# Fitting a helical minibinder to a TATA-box binding family protein

A binder for this site had to cover a sheet of valines, leucines and aromatic rings while also accommodating the lysines, arginine and polar groups scattered among them. The target was a TATA-box binding family protein from Methanosarcinaceae, and the binder a 74-residue miniprotein that approached it chiefly through helices 1, 3 and 4.

Target sequence: MEIVNVVATVKLNSYLDLASLEDALQDTQVVSTSKVWLKMRLMPENYYVAFYKSGKFLITGVKSTEDISTISNRVLDILKNAGIDVDIEDTYIQNIVAVDKIEMNSTLEKIIYNLDPSKSSYEPEQFPGLIYKNWGASFLLFSSGKVVITGVKDENYLDDLITKFKNEISFE

Starting binder: DEEKEILEIILIAILYAYYRKYKDNPEFQKLLRFIRKILKNGGTLTADFVDNVTLLIVMFQDGEVDEDFFEDLQ

A model of the two together, with the target as the first chain:
């Protein structure tokens, strides 16, 4: 089991003026601005950070949920050093993408035939993976045995989710 | 090779995480059309592209979608 991506949002206690924020961050790692976002990369790790005018920022390009608090505080320090006095109100994990590999004892065609059709699909002309949704997560299963788990908001569920999925696709 | 495969996995995973929830929402469909247009016009699969798509989808979920949002996409 490997986490390959984490998406989080951080809510600040104030709206942001993106034009003022851009001016304050002039020599920084800002890569793009618009009316609705300000995007930056944090180096050397290449973390993606994007601010919204409503007073939130998105963090992604991250492979561990443990890094979110460190990155959030690093962003907060950047804002405070730029003269923007705000505090974090809340942090929310939006999505975790994880990859694992399982032993294949059947074909995807046999597996989909035995799954609840309201929770699953397999249309190989459109997408080579079998799609299964249950327990608040989505599972993409490929013929190689590669499994992609997504829609997860807590990494502590990943081991239980893969175990449940293995049991669900197993038929004796 | 391996980096591109991981980027494809992340993009597909993010799209599927949100597609089922919002597939019938007209504004989400408008967002998907913009994403498809970028890909069709020879967009290269990069970390920036995947992260930008992620931003658009999360902003949509957070209710940050207004007239200014769609103007900036054009």

All structures and binding outcomes here were computed, not measured. Replacements always refer to the binder, and each mutant was compared with the best version so far, the working design.

## Tyr18Phe + Asn52Asp + Leu55Thr + Asp72Tyr

In helix 3, Asn52 hydrogen-bonded to target Lys39 and Tyr48, while Leu55 lay against a largely aromatic patch. Asp72 hydrogen-bonded to the target's Ser34–Val36 stretch, and Tyr18 grazed target Gln94 and Asn95.

The mutant was predicted to boost binding and became the working design. Asp52 formed a salt bridge with target Lys39, Thr55 hydrogen-bonded to target Tyr48, and Tyr72 rested on target Val36 and Trp37; Phe18 made no lasting contact. Better polar pairing probably helped, although no replacement could be credited alone.

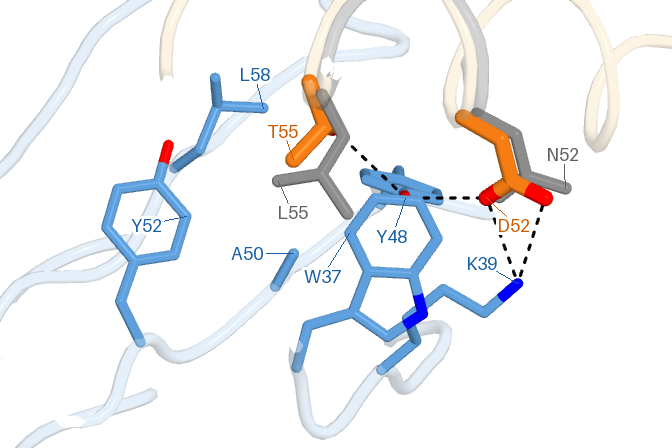
Leu55Thr and Asn52Asp near target Trp37, Lys39 and Tyr48, with old side chains gray, new ones orange and target residues blue. Dashes in these pictures mark polar contacts in a single prediction; the text follows the consensus of the predictions, so the two can differ.

## Leu56Gly + Asp68Gln

Leu56 leaned on target Trp37, and Asp68 in helix 4 paired with target Lys53. Replacing both was expected to reduce affinity. Glycine scarcely reached the tryptophan and glutamine found no stable partner, suggesting that lost packing and charge pairing were responsible.

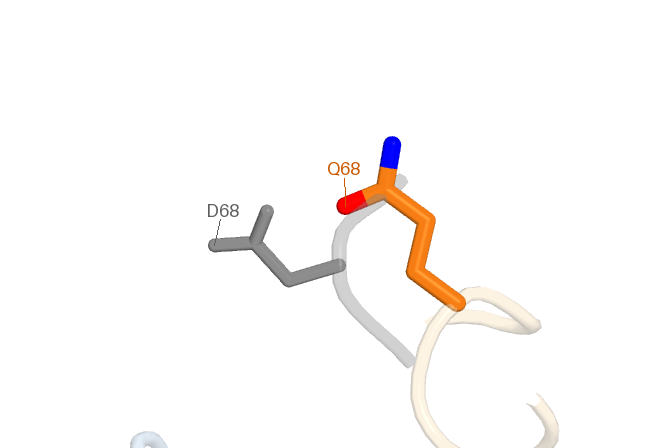
Asp68Gln, with the old binder overlaid on the new pose and no target residue near enough to draw.

## Asp51Ala + Thr55Val

Asp51 formed a salt bridge with target Arg41, and Thr55 hydrogen-bonded to target Tyr48. Together the replacements were predicted to diminish binding. Both interactions vanished. Valine, similar to threonine in shape but lacking its hydroxyl, touched more of the aromatic patch, apparently without making up the loss.

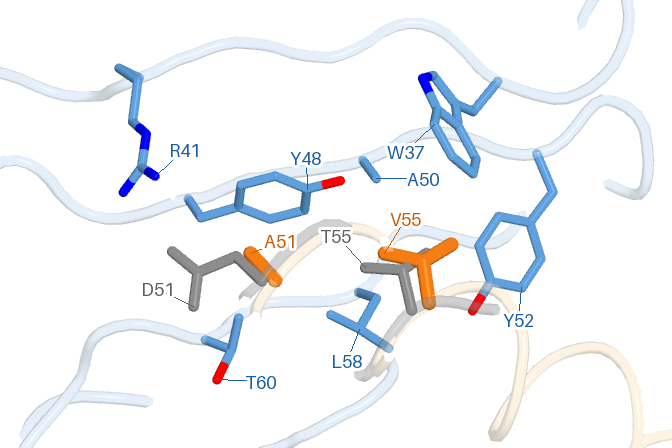
Thr55Val and Asp51Ala near target Trp37, Arg41 and Tyr48.

## Glu5Arg + Ile14Ser + Phe69Tyr + Tyr72Ala

In helix 1, Glu5 paired with target Lys146 and Ile14 touched target Asn95. Phe69 brushed target Val36, while Tyr72 covered target Ser34, Val36 and Trp37.

This set was expected to reduce affinity. Arg5 lost the salt bridge, Ser14 made only glancing contacts, Ala72 no longer reached target Ser34, and Tyr69 remained marginal. Charge reversal and thinner packing were plausible causes.

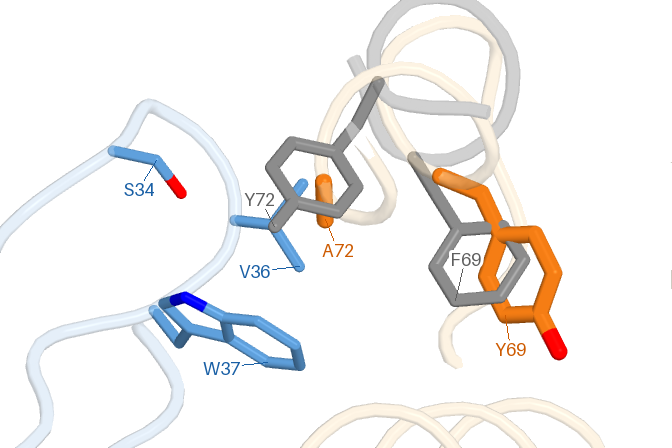
Tyr72Ala and Phe69Tyr beside target Ser34, Val36 and Trp37.

## Ile6Phe + Ile9Phe + Asp48His + Met59Phe

Ile6 had no regular partner, Ile9 sat on target Val148, Asp48 paired with target Arg41, and Met59 touched target Val36 and Tyr52. The combination was predicted to diminish binding sharply. No reliable complex emerged, so crowding by the rings and loss of the acid remained conjectures.

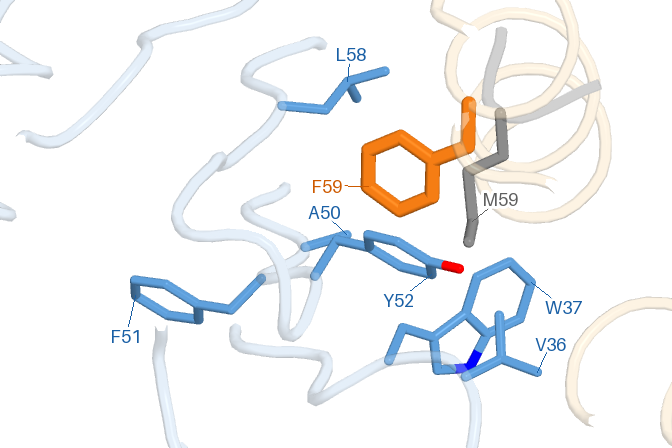
Met59Phe with target Val36, Trp37 and Tyr52.

## Glu5Ile + Tyr16Arg + Asp62Asn + Phe69Arg

Glu5 paired with target Lys146, and Tyr16 lay on target Ile131 and Leu140. Asp62 and Phe69 touched the target only lightly.

A large reduction in affinity was expected for this mutant. Ile5 and Arg69 found no partners, and Arg16 and Asn62 made only faint contacts. Removing acids and adding arginines probably suited this lysine-rich surface poorly, and the ring's packing at position 16 was lost too.

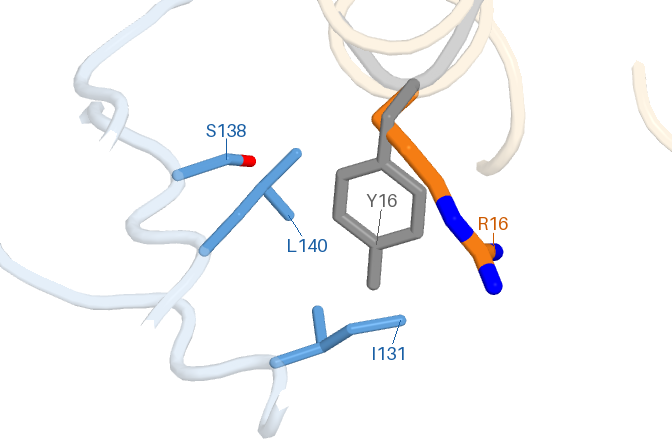
Tyr16Arg near target Ile131, Ser138 and Leu140.

## Ile6Thr + Tyr16Glu + Asp51Phe + Phe69Gln

Tyr16 covered target Ile131 and Leu140, Asp51 paired with target Arg41, and Ile6 and Phe69 were peripheral. These replacements were predicted to diminish binding.

Glu16 gained a salt bridge to target Lys133 but left the hydrophobic pair, and Phe51 offered packing without charge. Thr6 grazed target Val4, and Gln69 met target Val36. Binder Asp66 and Asp68 also released target Lys53, so the new ion pair was apparently outweighed.

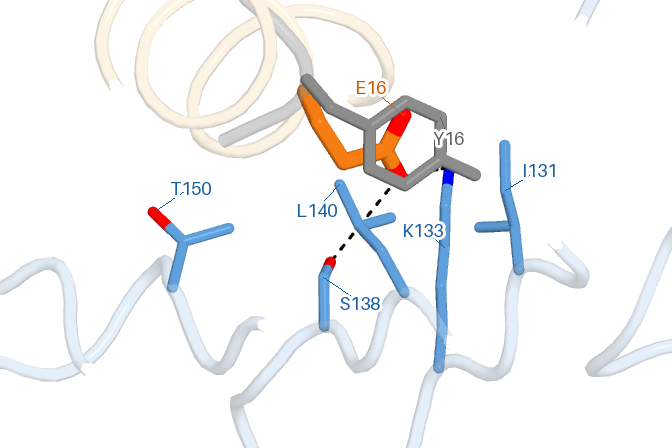
Tyr16Glu among target Ile131, Lys133, Ser138 and Leu140.

## Glu5Asp + Thr54Ile + Thr55Val + Leu56Glu

Glu5 reached target Lys146, while Thr54, Thr55 and Leu56 met target Val7, Tyr48 and Trp37, respectively. The mutant was expected to reduce affinity.

Ile54 added contact with target Thr60, and Glu56 hydrogen-bonded to the tryptophan. However, Asp5 seemed too short to reach its lysine, Val55 could not hydrogen-bond to the tyrosine, and the salt bridges to target Lys53 disappeared.

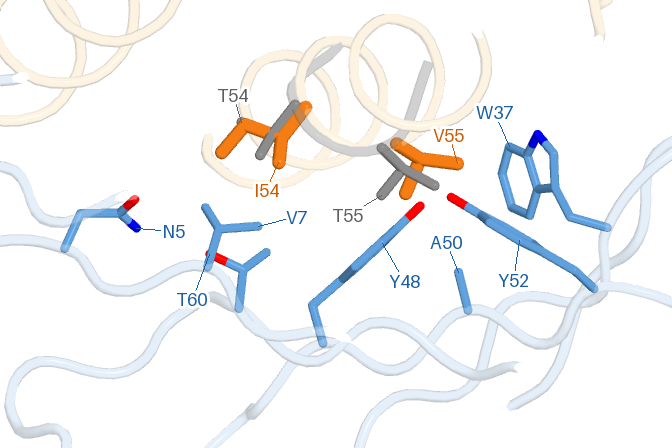
Thr55Val and Thr54Ile near target Val7, Tyr48 and Thr60.

## Glu5Asp + Ile10Phe + Leu56Gln + Asp68Val

Glu5 and Asp68 paired with target Lys146 and Lys53, Ile10 touched target Val4 and Asn5, and Leu56 met target Trp37. Changing all four was predicted to diminish binding greatly.

Gln56 stayed on the tryptophan, but Phe10 traded target Val4 for Val97, and neither Asp5 nor Val68 held a partner. Losing salt bridges at both ends of the interface likely contributed.

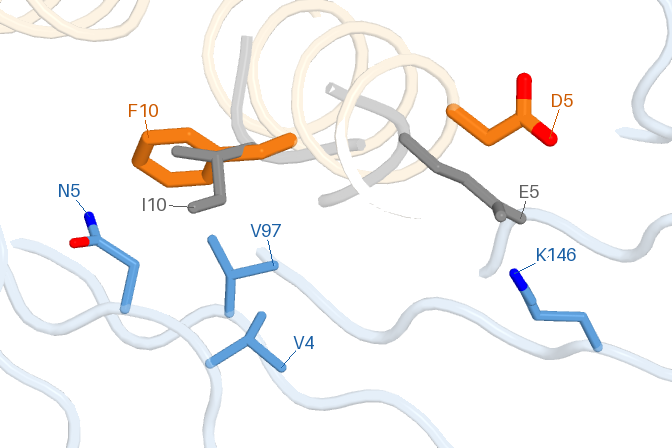
Ile10Phe and Glu5Asp with target Val4, Asn5, Val97 and Lys146.

## Arg20Asp + Glu64Asp

Arg20 in helix 1 lay against target Lys133. Glu64, in a loop, engaged target Tyr52, Ser54 and Lys56. This pair was expected to enhance affinity and was adopted as the working design.

Asp20 formed a salt bridge with the target lysine, while Asp64 preserved the glutamate's interactions and packed closer to target Lys56. Turning neighboring like charges into opposite ones was the likelier benefit, though it was not tested separately.

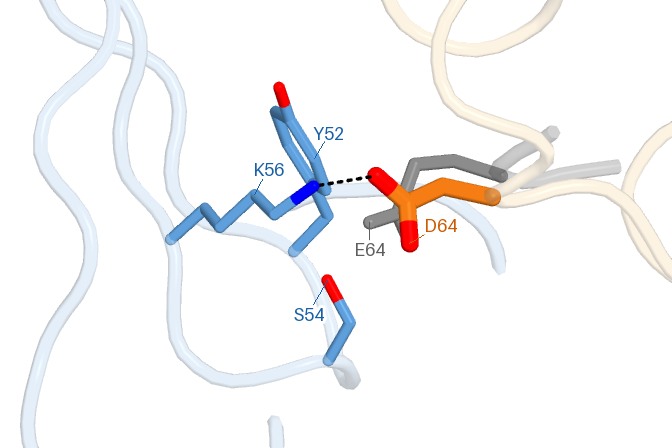
Glu64Asp beside target Tyr52, Ser54 and Lys56.

## Ala13Gly + Thr55Val + Asp66Pro + Asp68Glu

Ala13 sat on target Val97 and Thr150, Thr55 hydrogen-bonded to target Tyr48, and Asp66 and Asp68 shared target Lys53. Binding was predicted to diminish substantially.

Gly13 retained only a backbone hydrogen bond to target Thr150, and Val55 lacked the hydroxyl. Pro66 touched target Val36, but neither it nor Glu68 paired with the lysine. Charge alone seemed insufficient at position 68 without suitable geometry.

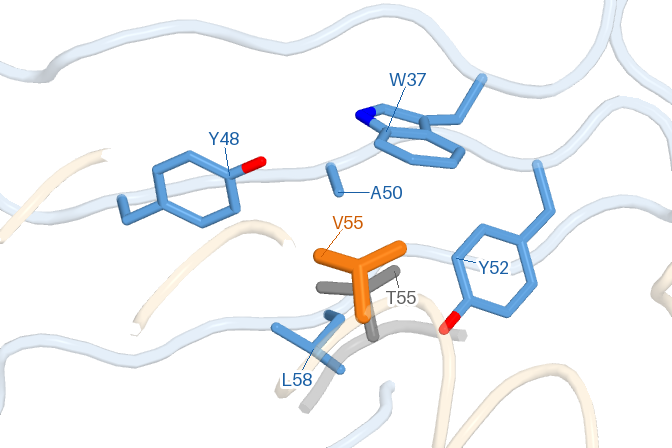
Thr55Val among target Trp37, Tyr48, Ala50 and Tyr52.

## Ala13Gly + Ile14Asn + Lys37Arg + Asp62Gln

Ala13 touched target Val97 and Thr150, and Ile14 rested on target Asn95. Lys37 in helix 2 had no persistent contact, and Asp62 now paired with target Lys56. The mutant was predicted to boost binding and became the working design.

Asn14 hydrogen-bonded to target Asn5 and Asn95, and Gln62 to target Thr9 and Tyr52. Gly13 kept its backbone bond, and Arg37 remained unengaged. Amides can both donate and accept hydrogen bonds, which may have repaid the lost packing and salt bridge. Glycine at 13 was evidently tolerable in this company.

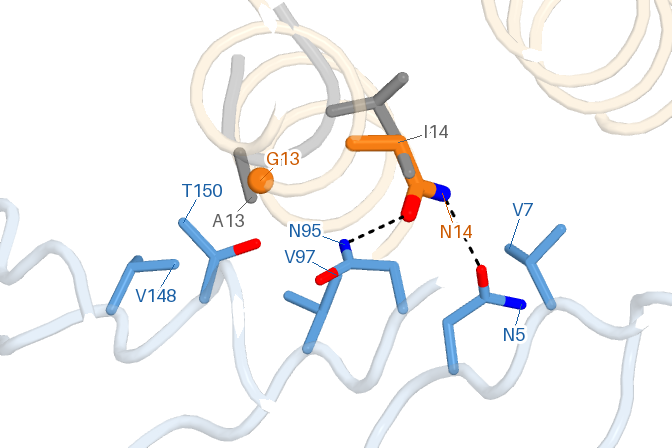
Ile14Asn and Ala13Gly near target Asn5, Asn95, Val97 and Thr150.

## Ile10Val + Asp51Lys + Asp52Ile + Thr55Val

Ile10 touched target Val4 and Asn5, while Asp51, Asp52 and Thr55 engaged target Arg41, Lys39 and Tyr48. These replacements were expected to reduce affinity severely. The complex could not be placed with confidence, plausibly because helix 3 had lost much of its polar anchoring and carried a lysine where it had faced an arginine.

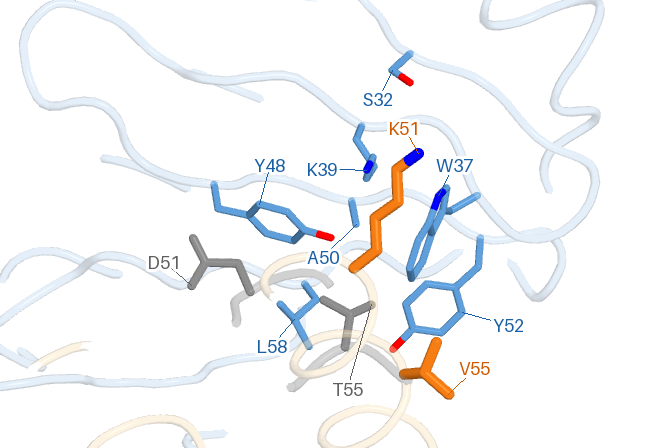
Thr55Val and Asp51Lys, overlaid on the earlier design's pose, near target Trp37, Lys39 and Tyr48.

## Thr44Glu + Gln61Ala

Thr44 occupied a loop without steady target contact, and Gln61 only brushed target Gln94. Predicted binding was essentially unchanged, and the working design was retained. Neither new side chain engaged the target, consistent with both positions being peripheral.

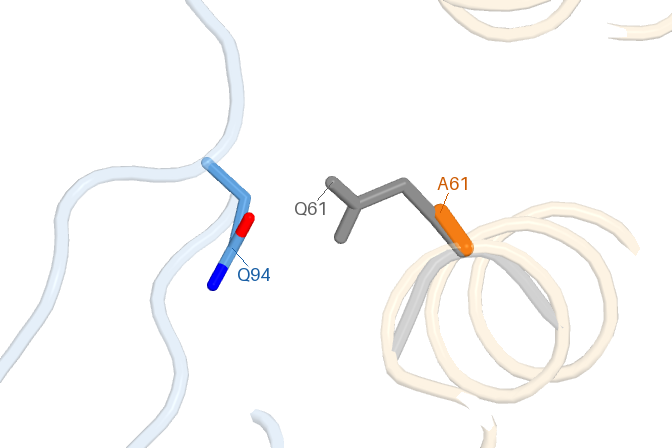
Gln61Ala beside target Gln94.

## Gln61Lys + Tyr72Thr

Gln61 grazed target Gln94, and Tyr72 lay on target Val36 and Trp37. Expected affinity stayed about the same, so neither replacement was kept. Lys61 hydrogen-bonded to target Gln94 but approached the like-charged target Lys153, while Thr72 held only the valine. Small gains and losses may have canceled.

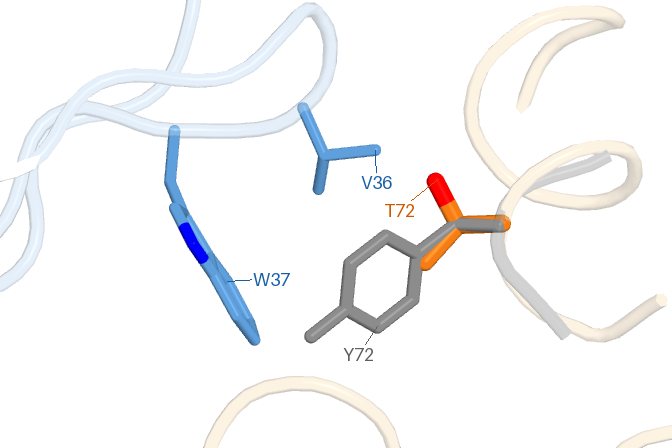
Tyr72Thr beside target Val36 and Trp37.

## The resulting design

The best design overall combined Tyr18Phe + Asn52Asp + Leu55Thr + Asp72Tyr, then Arg20Asp + Glu64Asp, then Ala13Gly + Ile14Asn + Lys37Arg + Asp62Gln. It was predicted to bind far better than the starting binder, with a confidently modelled interface.

Final binder: DEEKEILEIILIGNLYAFYDKYKDNPEFQKLLRFIRRILKNGGTLTADFVDDVTTLIVMFQQGDVDEDFFEYLQ

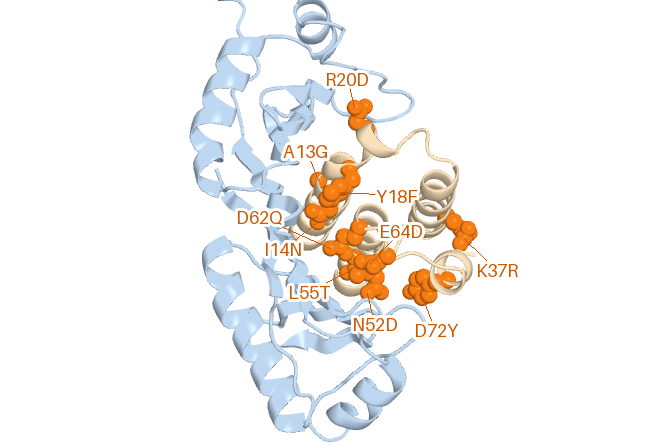
The final complex, with the target pale blue, the binder pale orange and side chains that differ from the start as orange spheres.

## What the target asked of a binder

The predictions favored well-placed acids around a hydrophobic center. Binder Glu5 faced target Lys146, Asp20 faced Lys133, Asp48 and Asp51 faced Arg41, Asp52 faced Lys39, Asp64 faced Lys56, and Asp66 and Asp68 faced Lys53. Binder Ile9, Ile10, Ile12, Tyr16, Leu56, Val58 and Met59 supplied nonpolar packing, while Asn14, Thr55 and Gln62 offered hydrogen bonds to the sheet's polar groups. Binder positions 44, 61 and 72 appeared more permissive.

The predictions argued against removing the acids at binder positions 5, 51 and 68, changing their length at 5 or 68, placing a charge at 16, putting valine at 55, or introducing phenylalanines at 9, 10 or 59. Because replacements always came in groups, these preferences were inferred from combinations and not established residue by residue.